Target, dynein light chain roadblock-type 1: MAEVEETLKRLQSQKGVQGIIVVNTEGIPIKSTMDNPTTTQYASLMHSFILKARSTVRDIDPQNDLTFLRIRSKKNEIMVAPDKDYFLIVIQNPTE

Starting binder, a nanobody: EVQLVESGGGLVQAGGSLRLSCVASGIPLGDMLGAWYRQPPGNERDWVATIFFSLTLYADSVKGRFTVSRDNAKNTLYLQMNSLEPEDTATYYCWDAYYGIWGQGTLVTVSS

Predicted structure:
Amino acid sequence: MAEVEETLKRLQSQKGVQGIIVVNTEGIPIKSTMDNPTTTQYASLMHSFILKARSTVRDIDPQNDLTFLRIRSKKNEIMVAPDKDYFLIVIQNPTE
Amino acid sequence: EVQLVESGGGLVQAGGSLRLSCVASGIPLGDMLGAWYRQPPGNERDWVATIFFSLTLYADSVKGRFTVSRDNAKNTLYLQMNSLEPEDTATYYCWDAYYGIWGQGTLVTVSS
């Protein structure tokens, strides 16, 4: 647990990283480097979005699975990496 | 069963190089958050490097000498160690942030 907290702090200190949120499979944030309103907003919205993205990938090819999602916009890039019991949301400055 | 197994340690002369490997079994690494730590003899475990997606971070003591990388096809996390110094002597562990597990460690001894 302490190692997870320290890892989040180290990642947050990287140039261009705006925030990092760890969310369980139900969409509940369990760790965050951002304030509560921002954390809740990203967790809820991205949980809904990744579930749809996951089902879309499976509907196209039932033998396939989503491994990660990257959304690039004018102001930021949101990366979501699903894992066994969690998924990780990273908000960073747009690349290039 | 999720396991991390380190390898590649050994005895090396100061100024030399080693590449450590950490093979994950039971799950694919993917873009999973991984890290390397080291424990010098008789001391506490210290953070060395972290990798997540394309982001890499290093402790000040190893910047410019060590490179963390990952090969998803082989489900393996690497630590390339160059310009080794006697102070780098330690047991090196890989660590997975998601599962909160450690490998068994691989001993690196750097002689002067």
């Amino acid at each position: 647990m302490a190692e997870v907290e320290e890892t989040l702090k180290r990642l947050q200190s990287q140039k261009g990283v705006q925030g990092i949120i760890v969310v369980n499979t139900e969409g509940i944030p369990i760790k965050s480097t951002m304030d509560n309103p921002t954390t809740t907003q990203y967790a809820s919205l991205m949980h809904s979005f990744i579930l749809k993205a996951r089902s879309t990938v499976r509907d196209i090819d039932p033998q396939n699975d989503l491994t990660f999602l990257r959304i690039r916009s004018k102001k930021n890039e949101i990366m979501v990496a699903p894992d066994k019991d969690y998924f990780l949301i990273v908000i960073q400055n747009p690349t290039e | 069963e999720v396991q991390l197994v380190e390898s590649g340690g050994g005895l090396v002369q100061a100024g030399g190089s080693l590449r450590l490997s950490c093979v994950a079994s039971g799950i694919p690494l993917g873009d999973m958050l991984g890290a390397w730590y080291r424990q010098p003899p008789g001391n506490e475990r210290d953070w060395v490097a972290t990798i997540f997606f394309s982001l890499t971070l290093y402790a000040d003591s190893v910047k410019g000498r060590f490179t963390v990388s990952r090969d998803n096809a082989k489900n393996t996390l690497y630590l390339q160690m160059n310009s080794l110094e006697p102070e780098d002597t330690a047991t090196y562990y890989c660590w997975d942030a998601y599962y909160g597990i450690w490998g068994q460690g691989t001993l690196v001894t750097v002689s002067s």

The target site combines a helical face (Glu3, Val4, Thr7, Leu8, Arg10, Leu11) with largely hydrophobic strands that include Val22, Met79, Val80, Ala81, Leu88 and Val90. Loops contribute Gln14, Phe68, Asp83 and Asp85, among others. Numbering is sequential along each chain and follows no antibody scheme.

Binding has not been measured, and every structure and outcome here is a computed prediction. Each variant is compared with the reference, the best design up to that point. The first reference is the starting nanobody, which cannot be placed reliably on the target.

## Variant 1: positions 31, 32, 33 and 98

D31V, M32R and L33Y alter the binder's CDR1, and Y98I its CDR3. The original residues have no known partners. Probably, the set leaves the binder holding the target less tightly. Its placement stays uncertain, so contacts offer no explanation.

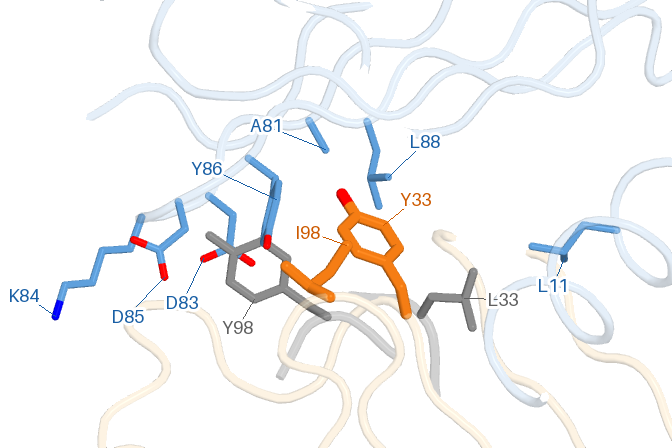
L33Y and Y98I with target Leu11, Asp83 and Leu88; old side chains are gray, new ones orange and target residues blue. In every panel, a dashed line is a polar contact in that particular model; the text follows the consensus of the predictions, so the two can differ.

## Variant 2: positions 32, 53, 95 and 99

M32R, F53L, W95N and Y99Q span all three CDRs, replacing residues whose contacts are unknown. Introducing them lowers predicted affinity. Three aromatic side chains are gone, but without a dependable binding mode their importance cannot be judged.

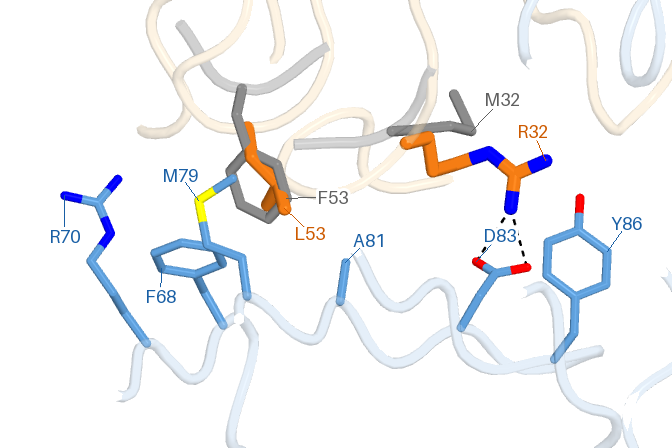
F53L and M32R with target Phe68, Arg70, Met79 and Asp83.

## Variant 3: positions 33, 53, 56 and 99

L33V, F53I, T56E and Y99F reshape three side chains and add a negative charge to CDR2, again with no established contacts to start from. The model indicates a weaker interface. The complex remains ill-defined and the cause unknown.

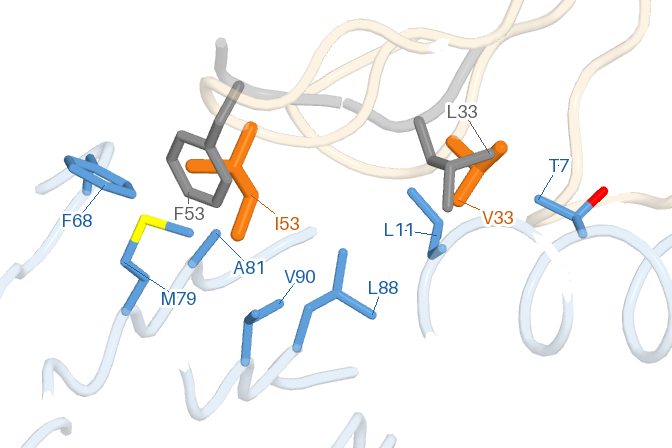
F53I and L33V with target Leu11, Phe68 and Leu88.

## Variant 4: positions 32, 53, 95 and 98

M32F and F53W add aromatic bulk to CDR1 and CDR2, while W95N and Y98T remove it from CDR3. None of these positions has an assigned partner. The variant loses predicted affinity. No trustworthy arrangement emerges to explain why, and the starting nanobody remains the reference.

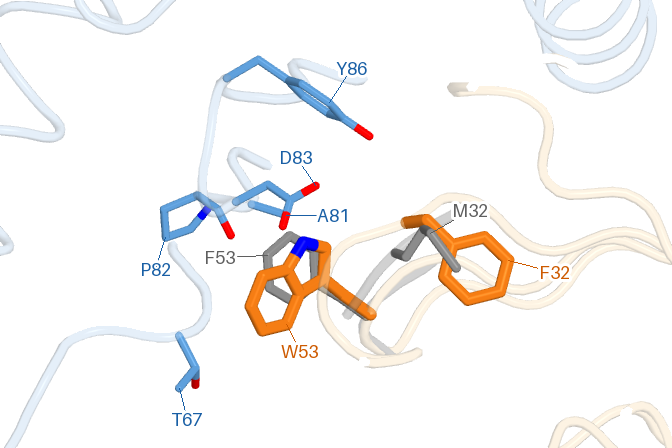
F53W and M32F, designs superposed, with target Thr67, Ala81 and Tyr86.

## Variant 5: positions 30, 97, 98 and 99

G30S in CDR1 accompanies A97F, Y98F and Y99R in CDR3, where the old contacts are likewise undefined. Against the target, this variant is predicted to perform better, and it becomes the reference.

A defined interface appears. Binder Phe97 rests on target Val4, Thr7 and Leu8, and binder Phe98 on Ala81, Asp83 and Leu88. The new Arg99 grazes target Asp83, while Ser30 has no stable partner. Covering hydrophobic surface with two phenyl rings plausibly anchors CDR3, although no substitution can be credited alone.

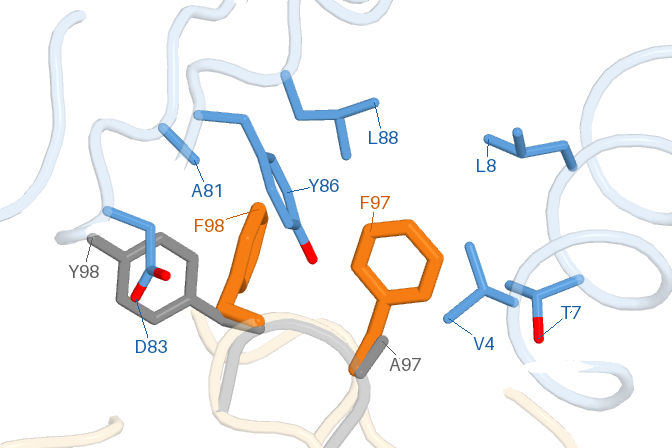
Y98F and A97F, designs superposed, with target Val4, Leu8, Ala81 and Leu88.

## Variant 6: position 28

P28T replaces a CDR1 proline that makes no lasting contact with the target. The likely result is a gain in predicted affinity, and the substitution is kept.

Thr28 also lacks a steady partner. Elsewhere, binder Phe97 now reaches target Val22, while binder Leu57 leaves Leu11. The effect appears indirect, perhaps because removing proline's backbone constraint lets the loops settle differently.

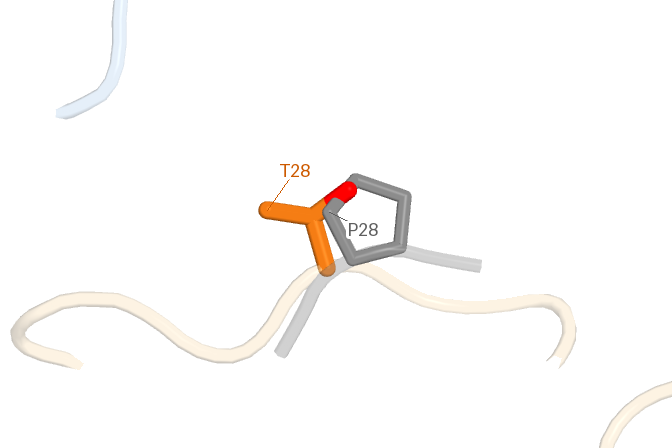
P28T, designs superposed, with no target residue close enough to draw.

## Variant 7: position 97

F97L exchanges the CDR3 ring lying against target Val4, Thr7, Leu8 and Val22 for a branched aliphatic side chain. The binder is expected to hold the target less tightly.

Leu97 retains Val4 and Thr7 but misses Leu8 and Val22. Hydrophobicity alone seems insufficient here without the reach of the ring.

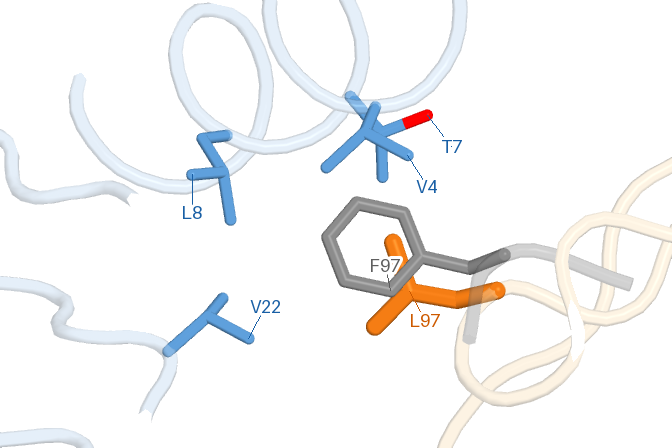
F97L with target Val4, Thr7, Leu8 and Val22.

## Variant 8: positions 30, 52, 55 and 57

S30R changes a residue with no steady contact, while F52Y, L55P and L57K alter CDR2. Binder Phe52 touches target Leu11, Leu88 and Val90, binder Leu55 touches Gln14, and binder Leu57 touches Arg10 and Gln14. Introducing the set sharply lowers predicted affinity.

The binder can no longer be placed reliably. A hydroxyl in a nonpolar patch, a proline constraining the loop and a lysine near target Arg10 are all possible causes.

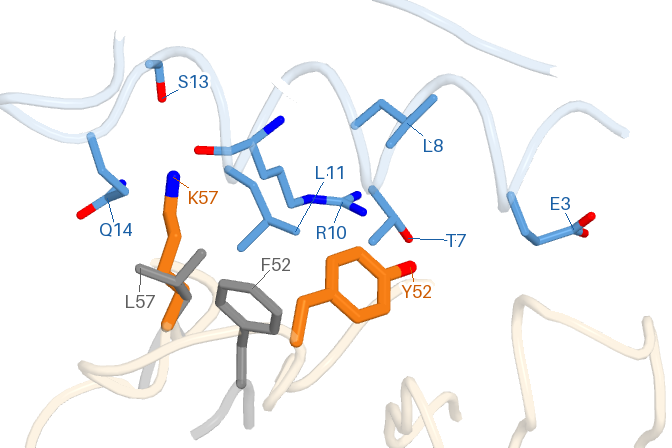
F52Y and L57K, designs superposed, with target Arg10, Leu11 and Gln14.

## Variant 9: position 52

F52I removes the CDR2 ring that meets target Leu11, Leu88 and Val90. The model indicates an interface of about equal strength, and the reference stands.

Ile52 keeps Leu11 and Leu88. Binder Phe53 picks up Val90 and binder Leu57 regains Leu11, although binder Leu55 loses Gln14. Neighbours apparently compensate, making this ring dispensable.

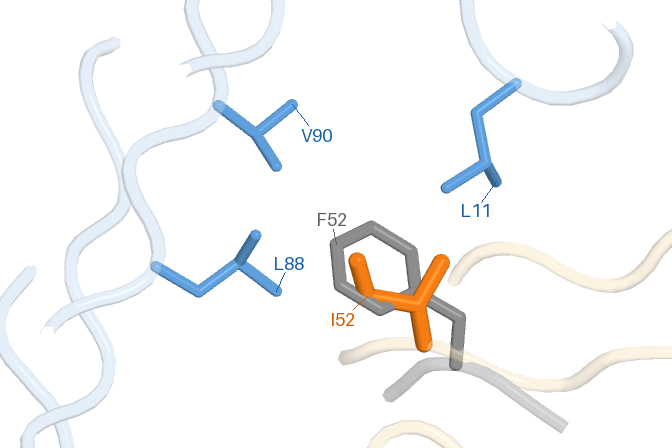
F52I with target Leu11, Leu88 and Val90.

## Variant 10: positions 32, 33, 34 and 97

M32S, L33V and G34L in CDR1 are combined with F97L. Binder Met32 brushes target Pro82 and Asp83, Leu33 meets target Thr7, and Gly34 has no steady partner. Binder Phe97 covers Val4, Thr7, Leu8 and Val22. The variant loses predicted affinity.

Binder Val33 shifts to target Leu11, while Ser32 and Leu34 make no stable contact. Leu97 again misses target Leu8 and Val22, which may be enough to explain the loss.

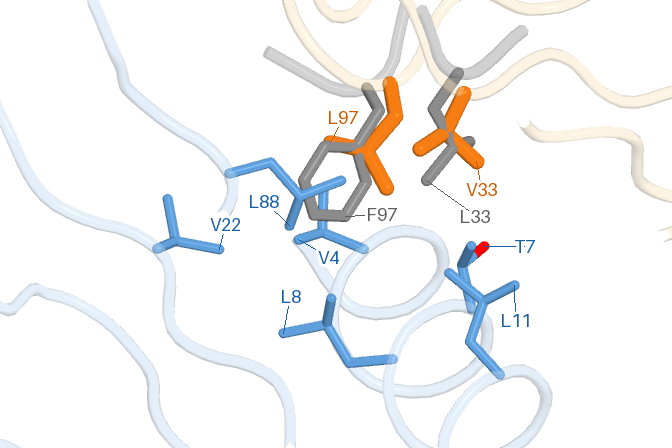
F97L and L33V with target Thr7, Leu8, Leu11 and Val22.

## Variant 11: tryptophan 95 to histidine

W95H puts a smaller, more polar ring in place of the CDR3 indole that lies against target Glu3 and Val4. This variant is predicted to perform far worse than the reference.

The binding mode becomes uncertain. Either the indole's size or its hydrophobicity could be what is missing.

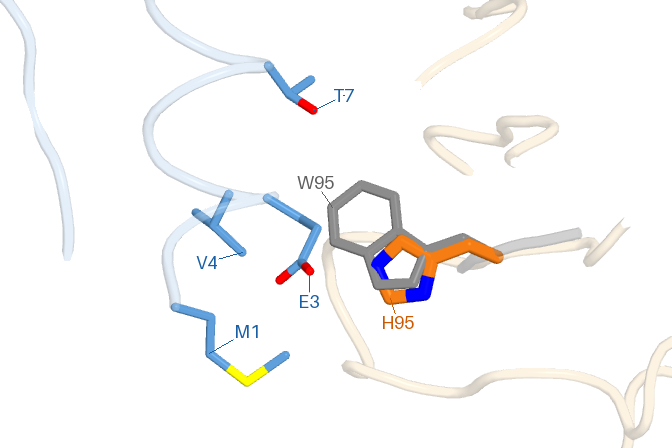
W95H, designs superposed, with target Met1, Glu3, Val4 and Thr7.

## Variant 12: tryptophan 95 to phenylalanine

W95F offers the same target residues, Glu3 and Val4, a fully nonpolar ring in place of the indole. The forecast is a large loss of affinity.

Placement is again unreliable. Since hydrophobicity does not suffice, the indole's size or shape probably matters.

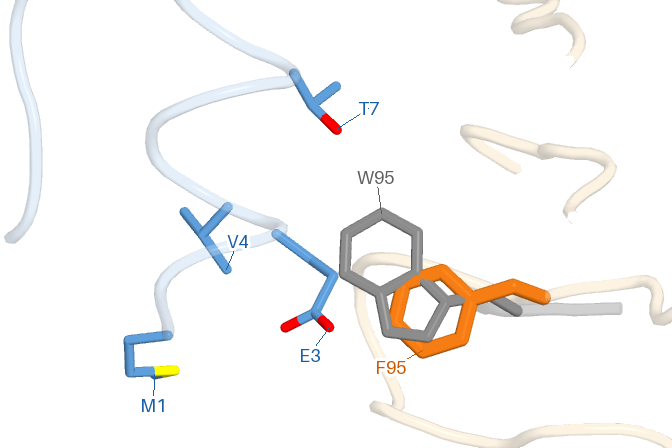
W95F with target Met1, Glu3, Val4 and Thr7.

## Variant 13: positions 32, 33, 52 and 57

M32S, L33V, F52A and L57V all shrink side chains. In the reference, Met32 skims target Pro82 and Asp83, and Leu33 meets Thr7. Binder Phe52 touches Leu11, Leu88 and Val90, and binder Leu57 touches Arg10 and Gln14. The set is expected to tighten binding, and all four substitutions are carried forward.

Ser32 has no steady partner, and Val33 lightly touches target Thr7, Leu11 and Leu88. Ala52 retains only target Leu11, while Val57 keeps both partners. Binder Phe53 gains Val80 and Val90, and binder Leu55 moves from Gln14 to Leu11. Reduced bulk may let CDR2 seat more closely on the strands, though individual contributions are unresolved.

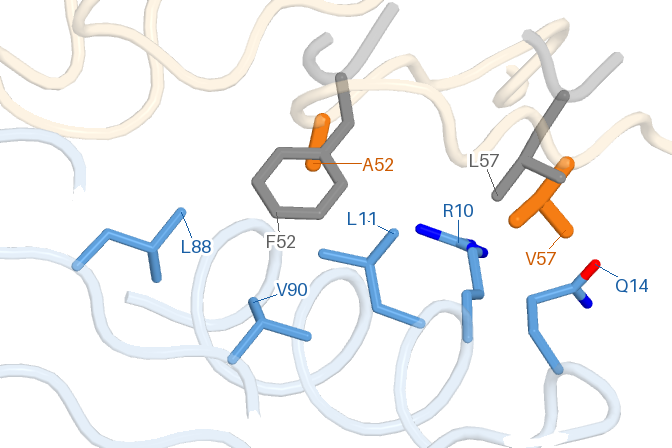
L57V and F52A with target Arg10, Leu11, Gln14 and Leu88.

## Variant 14: tryptophan 95 to tyrosine

W95Y tests a phenol where the indole contacts target Glu3 and Val4. Introducing it greatly lowers predicted affinity.

Tyr95 keeps only Glu3. Binder Leu55 also loses target Leu11, binder Phe97 loses Leu8, and binder Arg99 loses a salt bridge with Asp85. These scattered losses suggest that the larger indole helps position the whole binder.

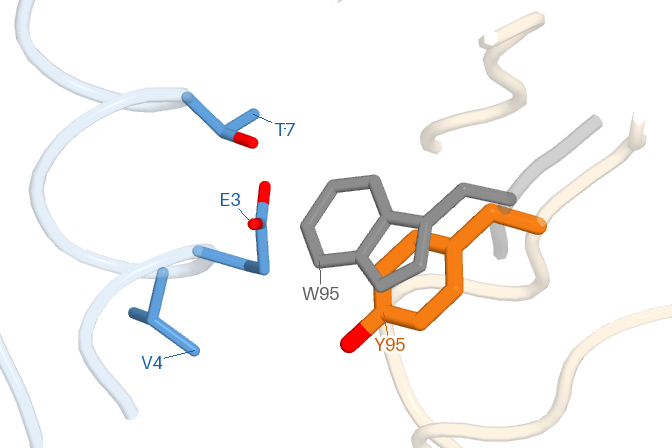
W95Y with target Glu3, Val4 and Thr7.

## Variant 15: positions 31, 53, 56 and 97

D31E, F53Y, T56Y and F97Y touch all three CDRs. Binder Asp31 meets target Pro82, and binder Thr56 grazes Gln14. Binder Phe53 sits among Phe68, Met79, Val80, Ala81, Leu88 and Val90, while binder Phe97 covers Val4, Thr7, Leu8 and Val22. The model indicates a much weaker interface.

No dependable arrangement survives. Burying hydroxyls in two largely nonpolar patches may be costly, but the other substitutions could also contribute.

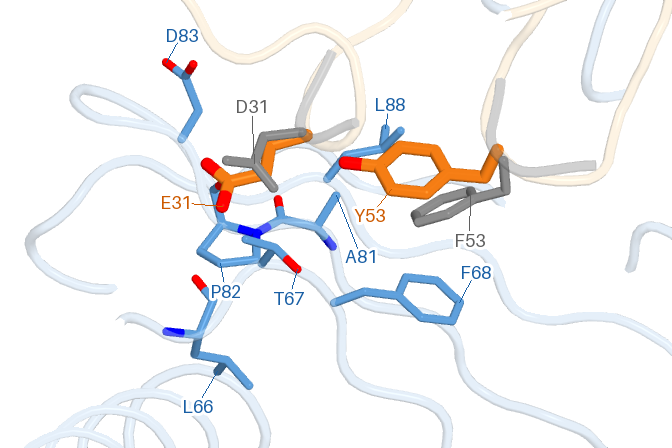
F53Y and D31E, designs superposed, with target Phe68, Ala81, Pro82 and Leu88.

## Variant 16: positions 53 and 54

F53M replaces the CDR2 ring nestled among target Phe68, Met79, Val80, Ala81, Leu88 and Val90. S54R changes its neighbour, which has no steady contact. The variant gains predicted affinity and becomes the reference.

Met53 keeps all these partners, and its flexible chain may fit them more comfortably. Binder Arg54 lies close to target Arg70, a pairing of like charges that would ordinarily be unfavourable. The contacts do not reveal which substitution brings the gain.

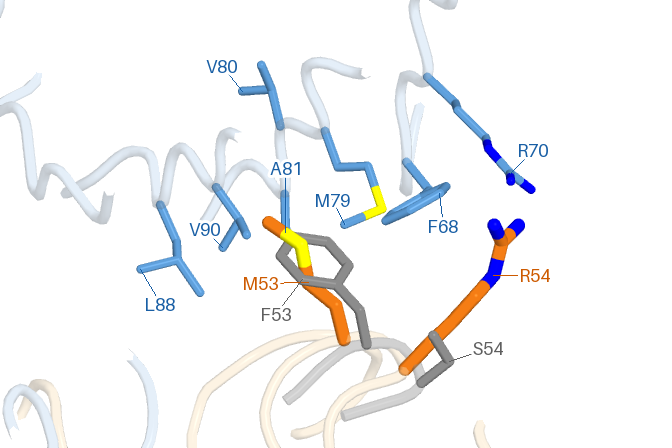
F53M and S54R with target Phe68, Arg70, Met79 and Val90.

## Variant 17: positions 54 and 100

R54I removes the positive charge beside target Arg70, and G100D replaces a CDR3 glycine that brushes target Met1. This variant is predicted to perform far worse than the reference.

Its placement becomes uncertain despite removal of the like-charge pair. Aspartate may strain a backbone suited to glycine, or isoleucine may suit position 54 poorly.

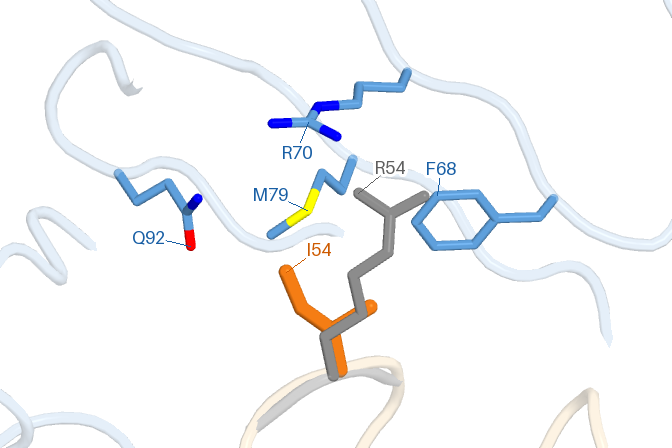
R54I, designs superposed, with target Phe68, Arg70, Met79 and Gln92.

## What the predictions favor

The best design overall is variant 16: EVQLVESGGGLVQAGGSLRLSCVASGITLSDSVGAWYRQPPGNERDWVATIAMRLTVYADSVKGRFTVSRDNAKNTLYLQMNSLEPEDTATYYCWDFFRGIWGQGTLVTVSS

It carries P28T, G30S, M32S, L33V, F52A, F53M, S54R, L57V, A97F, Y98F and Y99R. It is predicted to bind far better than the starting nanobody, with moderate confidence in the modelled interface.

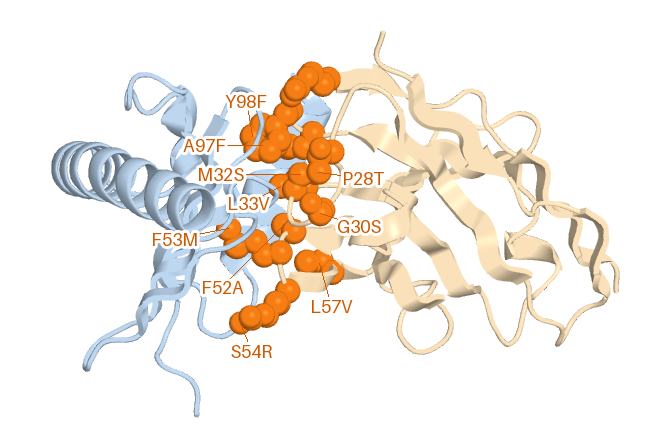
The whole complex, with the target pale blue, the binder pale orange and side chains that differ from the start as orange spheres.

The predictions favor an aromatic CDR3, with Trp95 against target Glu3 and Val4, and Phe97 reaching Leu8 and Val22. These two positions have the clearest support from single substitutions. Beside them, binder Phe98 meets Val22, Asp83 and Tyr86, and binder Arg99 forms salt bridges with Asp83 and Asp85. Framework Tyr37 and Trp102 add contacts with target Glu3, and Trp47 with Arg10.

On the target's strands, the predictions favor a nonpolar side chain such as methionine at binder position 53, with compact residues at 33, 52 and 57 and Leu55 against target Leu11 and Val17. They argue against smaller rings at 95 and leucine at 97. More tentatively, because these were tested only alongside other changes, they disfavor tyrosine at 52, 53 or 97, proline at 55, lysine at 57, and isoleucine at 54 paired with aspartate at 100.